The target is diphthine--ammonia ligase from a Thermoplasmata archaeon.

Target sequence: MDVASLISGGKDSLFASYVAMQFGWDVKYFLSVIPDDIHSCLFHGLNLHLLDLISKLTGKPVIRIESKGNEVEDLIELLKRVDVEGVVNGAVASDYQRTRFNHACKCAGKKSFTPIWHKDPEKLLELQTMAGFRFLIVASAAEGLEKWLGKEIGRENVRAFIEDCKRLRVHPCGEGGEYETFVLECPLYKGKMILREKEFVREGDFSYVILKKVDVVESF

Starting nanobody (VHH), numbered sequentially: DVQLVESGGGVVQPGGSLRLSCVASGYMDDITYIGWYRQAPGKEREKVAHIRGNGYIEYADSAKGRFTISRDESKNTVYLQMNSLRPEDTAAYYCRAAFLSRRKAYWGQGTLVTVSS

Folding the sequences together gives this model.
């Protein structure tokens, strides 16, 4: 089956793509909706570069659309432009998010797939790291989680991260919107990304890292 | 885009009660938290209570035991039940919705609460 996959560069969306490939499906395109936030102009420019790095490392095109404030309509417009049978997304527990994706796919005449839906959060993180995913924590709104900001999570420390999430009453997979990730290494990549330069930012309750310089190390 | 509209403020005697409402419009499924802040004359805006995206509720010390925050997702509305009101609770009360994924927070216009005889 030919599919497109919705990605943010985060662990869940890329893991959903990996699962679709394990079904024997052809993930032809990655799709990304780019926030139109003036506050993130510098971050926005780096995000475009990071999507290009994902495209390079996976050998797959990334098709982009800038959000104009109506994300569902923007998603429908994007989906109508791609020649695939179905669309994969990384939703885990949000009924509203899943319903939104299903609606957009229906309007665009595409099948909708949510392959990691209702996976156990701790098991999902363990499966991701065991599969070779390594990801940065790039944003946090949870007091006490900022110690992880800018750090890589992999097999060696995923359990410690899970235990801290539990102690802080943060959903281990980041449902509830309290942290965000960016994948540096995974089985979809022919190589890996290396973070060379970063800048920490605090804005009110939010803490995040700007990825100022990211290099690629390709593998054969 | 998100718009927040507060209501329920007014003048009340010490020991009285008020129920504030915040009706939200717009896309809310990626909310990180929603709640209430207040600003007394001449003071900085301070947190009163919020509901996190995972449903956990947090209160400021000044609100514990007297105020109750709740959310009706079917009406996209957040409530602040304020009991045993004191003169020091006199403030403009603001609804705030915060979205980490957007790097953005939205504020309502505020509703005035005055506690005096």
């Amino acid at each position: 089956m030919d599919v497109a996959s919705l990605i943010s560069g985060g662990k869940d969306s890329l893991f959903a793509s990996y699962v679709a490939m394990q079904f024997g499906w052809d993930v032809k395109y990655f799709l990304s909706v780019i926030p139109d936030d003036i506050h993130s102009c510098l971050f926005h420019g780096l995000n475009l570069h990071l999507l290009d790095l994902i495209s390079k490392l996976t050998g797959k095109p990334v098709i982009r659309i800038e959000s104009k404030g109506n994300e569902v309509e923007d998603l429908i417009e994007l989906l109508k432009r791609v020649d695939v049978e179905g669309v994969v997304n990384g939703a885990v527990a949000s009924d509203y998010q899943r319903t939104r994706f299903n609606h957009a796919c229906k309007c665009a005449g595409k099948k909708s797939f949510t392959p990691i839906w209702h996976k156990d959060p701790e098991k999902l993180l363990e499966l991701q790291t065991m599969a070779g995913f390594r990801f940065l924590i790039v944003a946090s709104a949870a007091e006490g989680l900022e110690k992880w900001l800018g750090k890589e999570i992999g097999r060696e420390n995923v359990r410690a991260f899970i235990e801290d999430c539990k102690r802080l009453r943060v959903h281990p997979c980041g449902e509830g919107g309290e942290y965000e990730t960016f994948v540096l290494e995974c089985p979809l990549y022919k190589g890996k990304m290396i973070l060379r330069e970063k800048e920490f930012v605090r804005e009110g309750d939010f803490s995040y890292v700007i990825l100022k310089k990211v290099d690629v190390v390709e593998s054969f | 885009d998100v718009q927040l509209v507060e209501s329920g403020g007014g003048v009340v005697q010490p020991g009285g009660s008020l129920r504030l409402s915040c009706v939200a419009s717009g896309y809310m499924d990626d909310i990180t938290y929603i709640g209430w802040y207040r600003q007394a004359p001449g003071k900085e805006r301070e947190k009163v209570a919020h509901i996190r995206g995972n449903g956990y509720i947090e209160y400021a010390d000044s609100a514990k035991g007297r105020f109750t925050i709740s959310r009706d997702e079917s009406k996209n509305t957040v409530y602040l039940q304020m009991n045993s009101l004191r003169p020091e609770d006199t403030a403009a009360y603001y609804c705030r919705a915060a979205f980490l994924s957007r790097r953005k927070a939205y504020w309502g216009q505020g509703t005035l609460v005055t506690v005096s005889s």

Every structure and binding effect here is a computer prediction, with nothing measured in the lab.

The first mutant is N54I in CDR2, where the binder's Asn54 hydrogen-bonds to the backbone of target Arg169. With N54I, predicted binding goes up, and the mutation is kept. Ile54 only grazes target His171, Glu175 and Gly176, and binder Tyr56 loses its hydrogen bond to Arg169. However, binder Arg52 now rests against target Ala142 and Glu178, so the benefit may come from how the loop settles.

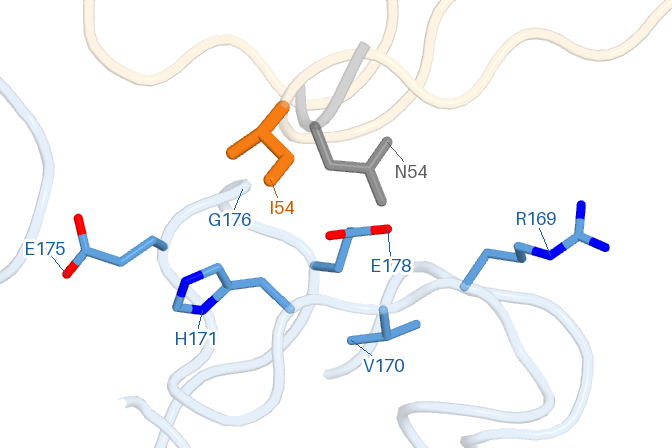
N54I near target Arg169, His171 and Glu175, with the old side chain in gray, the new one in orange and target residues in blue. The close-ups each come from a single predicted structure, whose polar contacts are dashed; a bond that most other predictions lack is treated as absent in the text.

R102W replaces a CDR3 arginine that lies against target Asp37. The binder is now predicted to bind less readily, so Arg102 stays. The tryptophan leans on target Pro35, and despite some new contacts elsewhere, binder Thr32 and Leu100 both stop packing against target Glu178. Removing a positive charge near an aspartate may also cost something.

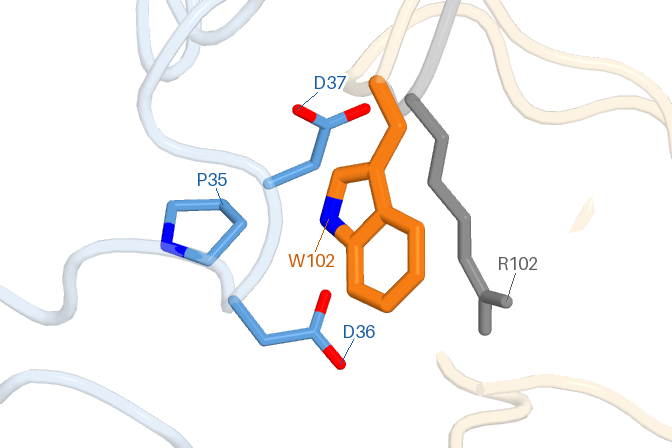
R102W beside target Pro35, Asp36 and Asp37.

D29S changes a CDR1 aspartate that touches target Tyr96 and forms a salt bridge with target Arg100. This variant is expected to bind about as well as the best design so far, and it is not adopted. Serine keeps the Tyr96 contact without the salt bridge, which suggests that this charge pair contributes little.

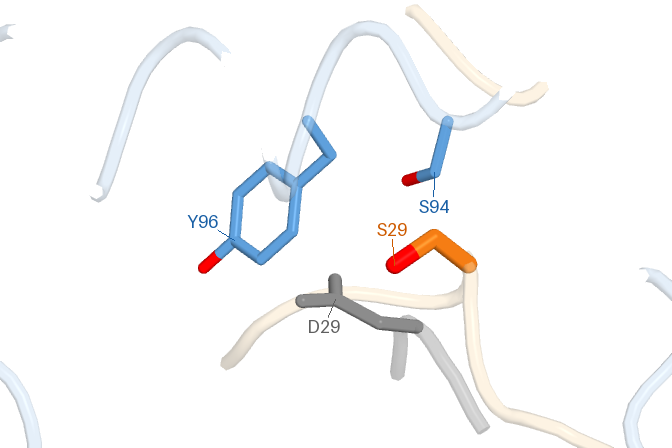
D29S near target Ser94 and Tyr96, with the old binder overlaid on the new pose.

S101D puts an acid in CDR3, where Ser101 just brushes target Glu180. Predicted binding goes down, and the serine is retained. Asp101 makes only glancing contact with target Ser40 and Glu180. A negative charge beside that glutamate is probably unwelcome, especially with no new bond to compensate.

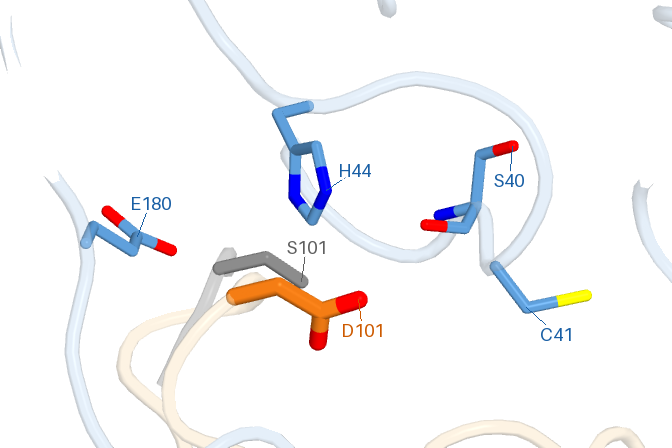
S101D with target Ser40, His44 and Glu180.

G53P and R96H come together. Binder Gly53 lightly contacts target Gly176 and Glu178, while binder Arg96 forms a salt bridge with target Asp205. Carrying both, the binder is modelled to bind less readily, and neither is kept. His96 still hydrogen-bonds to Asp205, Pro53 skims Gly176, and binder Tyr33 lets go of target Ala141. Either the lost charge pair or proline's constraint on the backbone could be responsible.

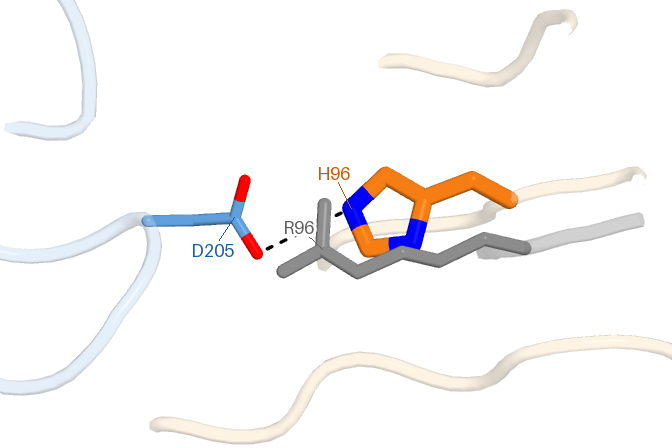
R96H opposite target Asp205.

The next mutant combines D29R and R52H. Binder Asp29 contacts target Tyr96 and Arg100. Binder Arg52 lies against target Ala142, hydrogen-bonds to the backbone of target Leu168 and forms a salt bridge with target Glu178. The variant is expected to show far weaker binding than the best design so far and is dropped. No reliable bound arrangement emerges, so there are no new contacts to interpret. Histidine lacks arginine's reach and is usually neutral, but the charge reversal at position 29 could contribute too.

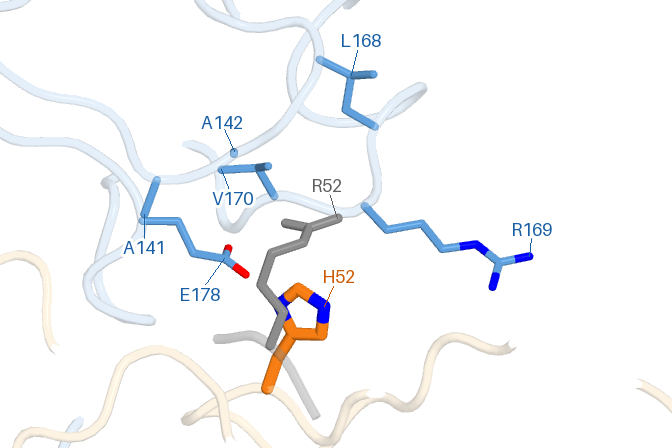
R52H with target Ala142, Leu168 and Glu178.

Y33R alters a CDR1 tyrosine that sits against target Ala141 and Asp205 and hydrogen-bonds to the Ala141 backbone. Computed binding goes up, so Y33R joins N54I. Arg33 preserves the backbone bond and adds a salt bridge to Asp205, while binder Ile54 settles against target His171. The likely advantage is that arginine does the tyrosine's hydrogen-bonding job and also complements the neighbouring acid.

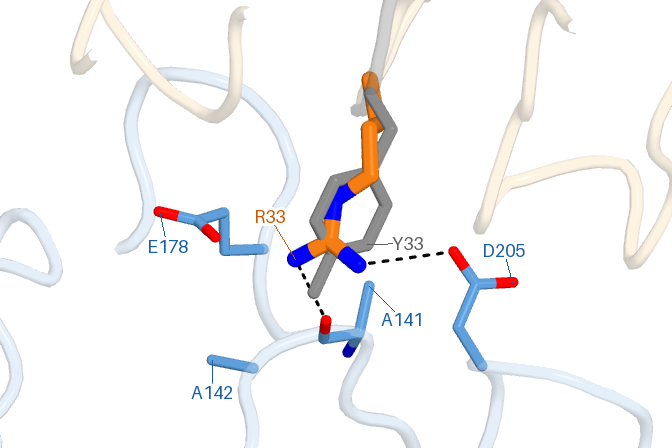
Y33R with target Ala141, Glu178 and Asp205.

R52D and G53E place adjacent acids in CDR2. Arg52 holds the target's Leu168 backbone and Glu178 side chain, with Gly53 next along the loop. The binder is now predicted to bind far less readily, and both mutations are discarded. It cannot be placed on the target with confidence. A plausible reading is that attraction to Glu178 has turned into repulsion.

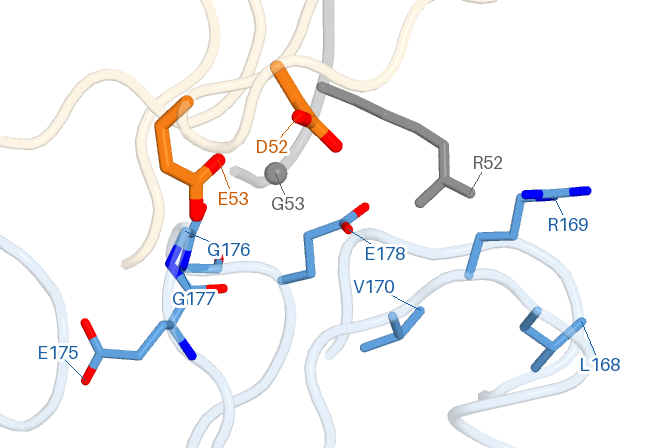
R52D and G53E overlaid on the earlier design's pose, near target Leu168, Glu175 and Glu178.

D29Y returns to binder Asp29, which at this stage hydrogen-bonds to target Tyr96 and pairs with target Arg100. Binding is expected to be roughly on par with the best design so far, which keeps its aspartate. Tyr29 lies against target Tyr96 and Glu71 and hydrogen-bonds to the latter, while binder Tyr27 gains a bond to target Asn70. Since serine is also tolerated, position 29 seems undemanding.

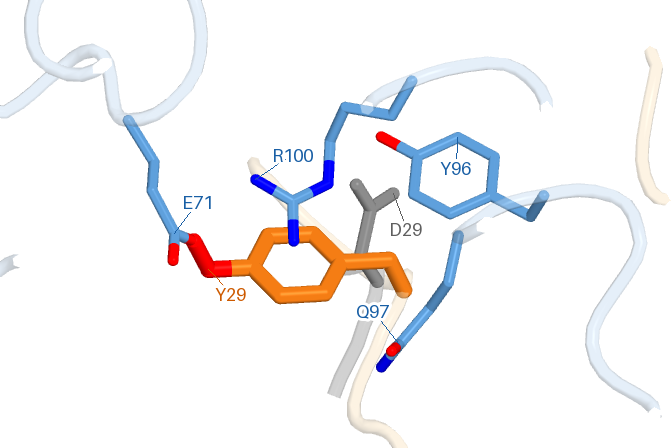
D29Y among target Glu71, Tyr96 and Arg100.

R102W is tried again on the updated binder, where Arg102 has only a faint contact with target His39. Predicted binding goes down, and the arginine remains. Trp102 scarcely reaches target Asp37, so the contacts do not explain the loss. Longer-range attraction between arginine and the acidic surface would fit both attempts.

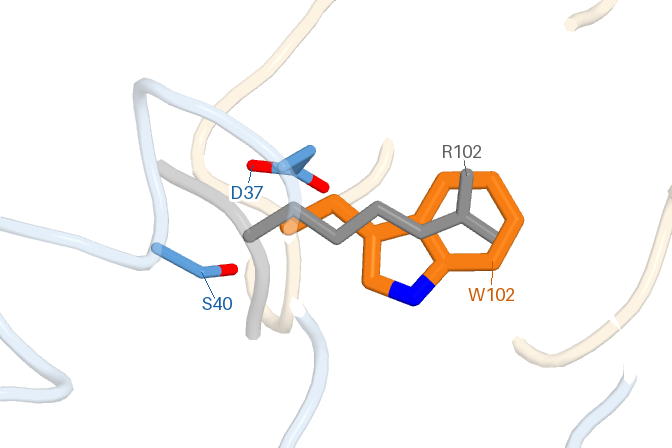
R102W near target Asp37 and Ser40.

R52S changes only binder Arg52, the partner of target Glu178 and the Leu168 backbone. With serine there, the binder is computed to bind far less readily, and the mutation is rejected. Ser52 hardly reaches Glu178, and binder Ile54 loses its packing against target Glu175, although binder Tyr56 picks up target Val170. This isolates the importance of Arg52, probably for both its length and its charge. Losing it could be enough to explain the two earlier double mutants at this position.

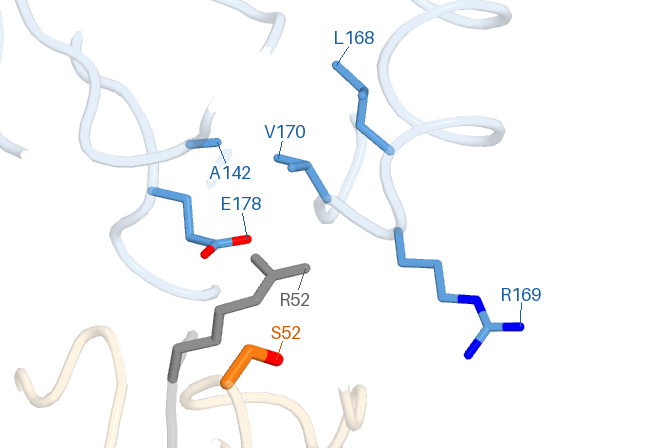
R52S with target Leu168, Val170 and Glu178.

Y56N is paired with R103H. In the current model, binder Tyr56 rests on target Arg169 and again hydrogen-bonds to it. Binder Arg103 forms a salt bridge with target Glu180 and lies against target Tyr208. The variant is expected to bind more weakly than the best design so far and is set aside. Asn56 still engages Arg169, now through that residue's backbone as well, and His103 touches target Phe43 and Tyr208. Glu180 loses both its salt bridge and its contact with binder Leu100. That is the likelier cause, though neither mutation is tested alone.

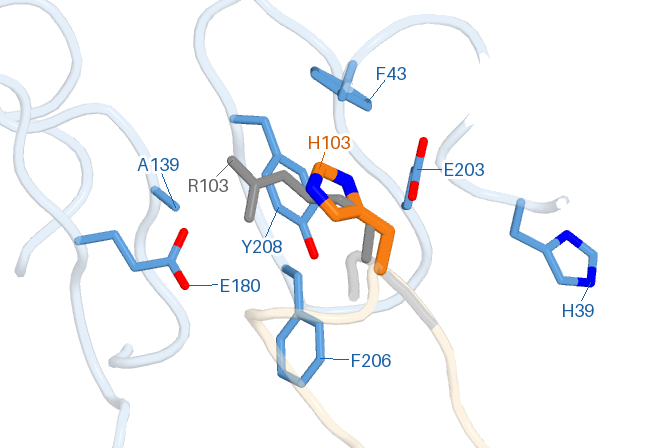
R103H with target Phe43, Glu180 and Tyr208.

T32Y enlarges a CDR1 threonine that hydrogen-bonds to the backbone of target Gly177 and nestles against it and Glu178. Modelled binding goes down sharply, so Thr32 stays. The tyrosine finds no lasting contact, and binder Arg52 and Leu100 both lose packing against Glu178. The ring is probably too large for a spot that suits a short side chain with a hydroxyl.

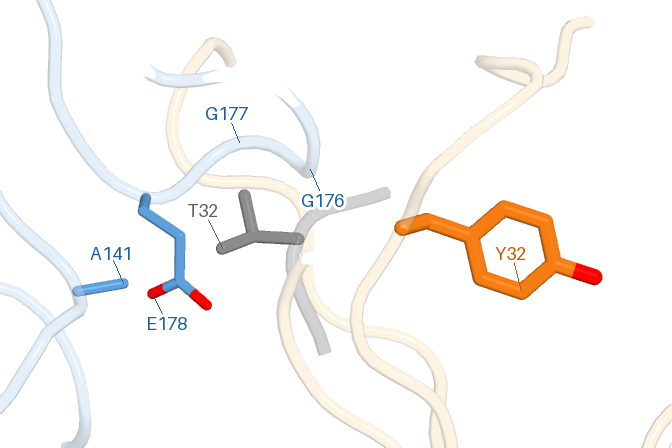
T32Y beside target Gly176, Gly177 and Glu178.

Y27R and Y56V replace two binder tyrosines. Tyr27 hydrogen-bonds to target Glu71 and Arg100, and Tyr56 to target Arg169. The binder is now predicted to bind more readily, and both mutations are carried forward. Arg27 merely brushes target Tyr96, while Val56 still lies against Arg169. That target arginine gains a salt bridge with binder Glu58, though it also sits near the like charge of binder Arg52. The smaller valine may make room for the new pairing, but the gain cannot be assigned to either mutation.

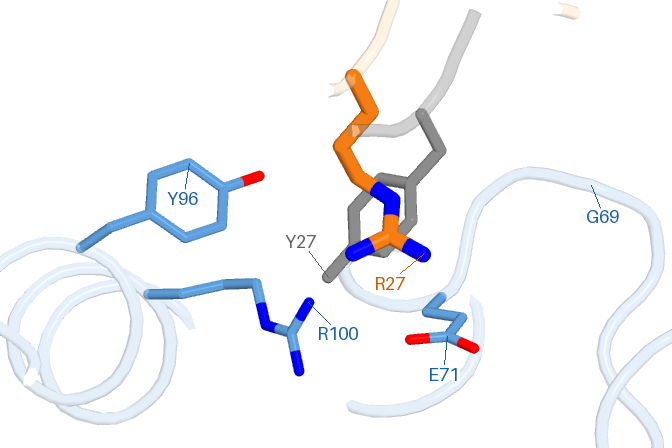
Y27R near target Glu71, Tyr96 and Arg100.

I54T and E58A both fall in CDR2, where Ile54 rests against target His171 and Glu175, and Glu58 pairs with target Arg169. Predicted binding drops steeply, and neither is kept. Thr54 makes only slight contact, and Ala58 has no stable partner. Binder Arg33 gains a salt bridge to target Glu178 and binder Arg52 a bond to the Arg169 backbone, apparently without making up the difference. The lost packing, the lost charge pair or both could account for it.

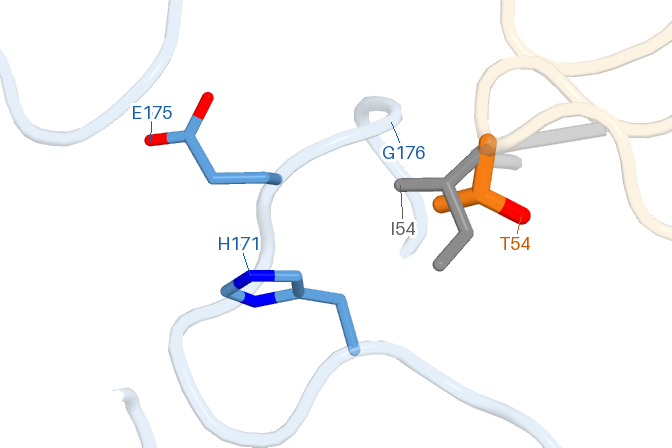
I54T with target His171, Glu175 and Gly176.

L100H and R103K change CDR3. Leu100 sits in a pocket formed by target Ala139, Ser140, Ala141, Glu178, Tyr179, Glu180 and Phe206, while Arg103 engages target Glu180 and Tyr208. This variant is expected to bind far more weakly than the best design so far and is discarded. The prediction gives no dependable placement. Since lysine preserves the charge at 103, suspicion falls on the polar histidine in the leucine's pocket, although lysine cannot reproduce arginine's geometry either.

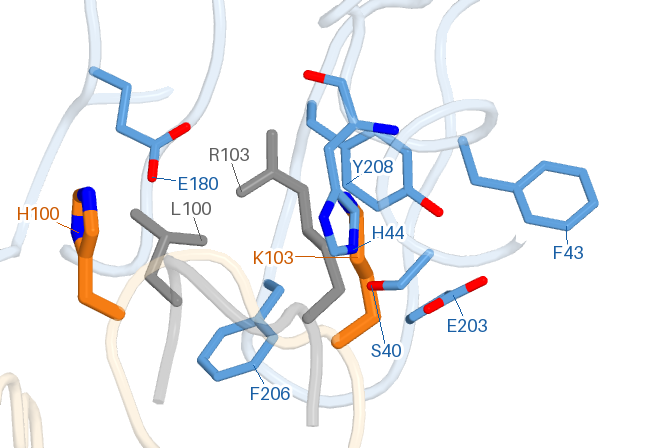
L100H and R103K overlaid on the earlier design's pose, near target Glu180, Phe206 and Tyr208.

D29Y is combined with L100K. Binder Asp29 now touches just target Tyr96, and Leu100 fills the pocket beside target Phe206. So changed, the binder is predicted to bind far less readily, and the pair is rejected. Tyr29 keeps the Tyr96 contact, but Lys100 gives up the pocket contacts and lies against target Gly177. D29Y alone makes little difference in an earlier background, so L100K is the probable cause. Even with glutamates around it, this pocket seems to prefer a hydrophobic occupant.

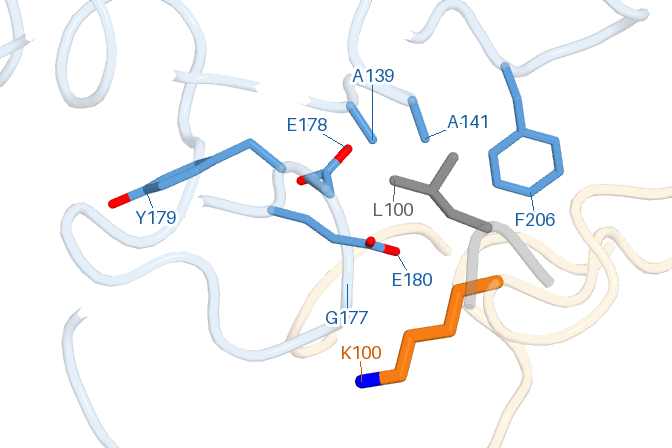
L100K with target Ala139, Gly177, Glu180 and Phe206.

The best design overall carries Y27R, Y33R, N54I and Y56V. It is predicted to bind far better than the starting nanobody, and its interface is modelled with confidence.

Final sequence: DVQLVESGGGVVQPGGSLRLSCVASGRMDDITRIGWYRQAPGKEREKVAHIRGIGVIEYADSAKGRFTISRDESKNTVYLQMNSLRPEDTAAYYCRAAFLSRRKAYWGQGTLVTVSS

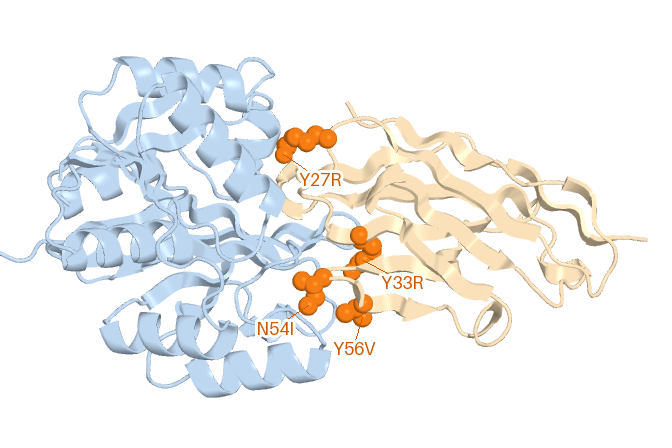
The whole final complex, with the target in pale blue, the binder in pale orange and the side chains changed by Y27R, Y33R, N54I and Y56V as orange spheres.

For this target, the predictions favor a hydrophobic anchor surrounded by well-placed charges. On the binder, that means Leu100 in the pocket beside target Phe206 and a small Thr32 bonding to the target's Gly177 backbone. Arginines face the target's acids: Arg52 pairs with Glu178, Arg33 and Arg96 with Asp205, and Arg103 with Glu180. Single mutations support positions 33 and 52, while the case for 96 and 103 rests on double mutants.

In CDR2, the predictions prefer isoleucine at 54 against target His171 and Glu175 and, less certainly, a compact Val56 with Glu58 at target Arg169. Binder position 29 accepts serine or tyrosine with little change. The models argue against shortening Arg52, adding a bulky ring at 32, putting a polar or charged residue at 100, placing an acid at 101, or trading Arg102 for tryptophan.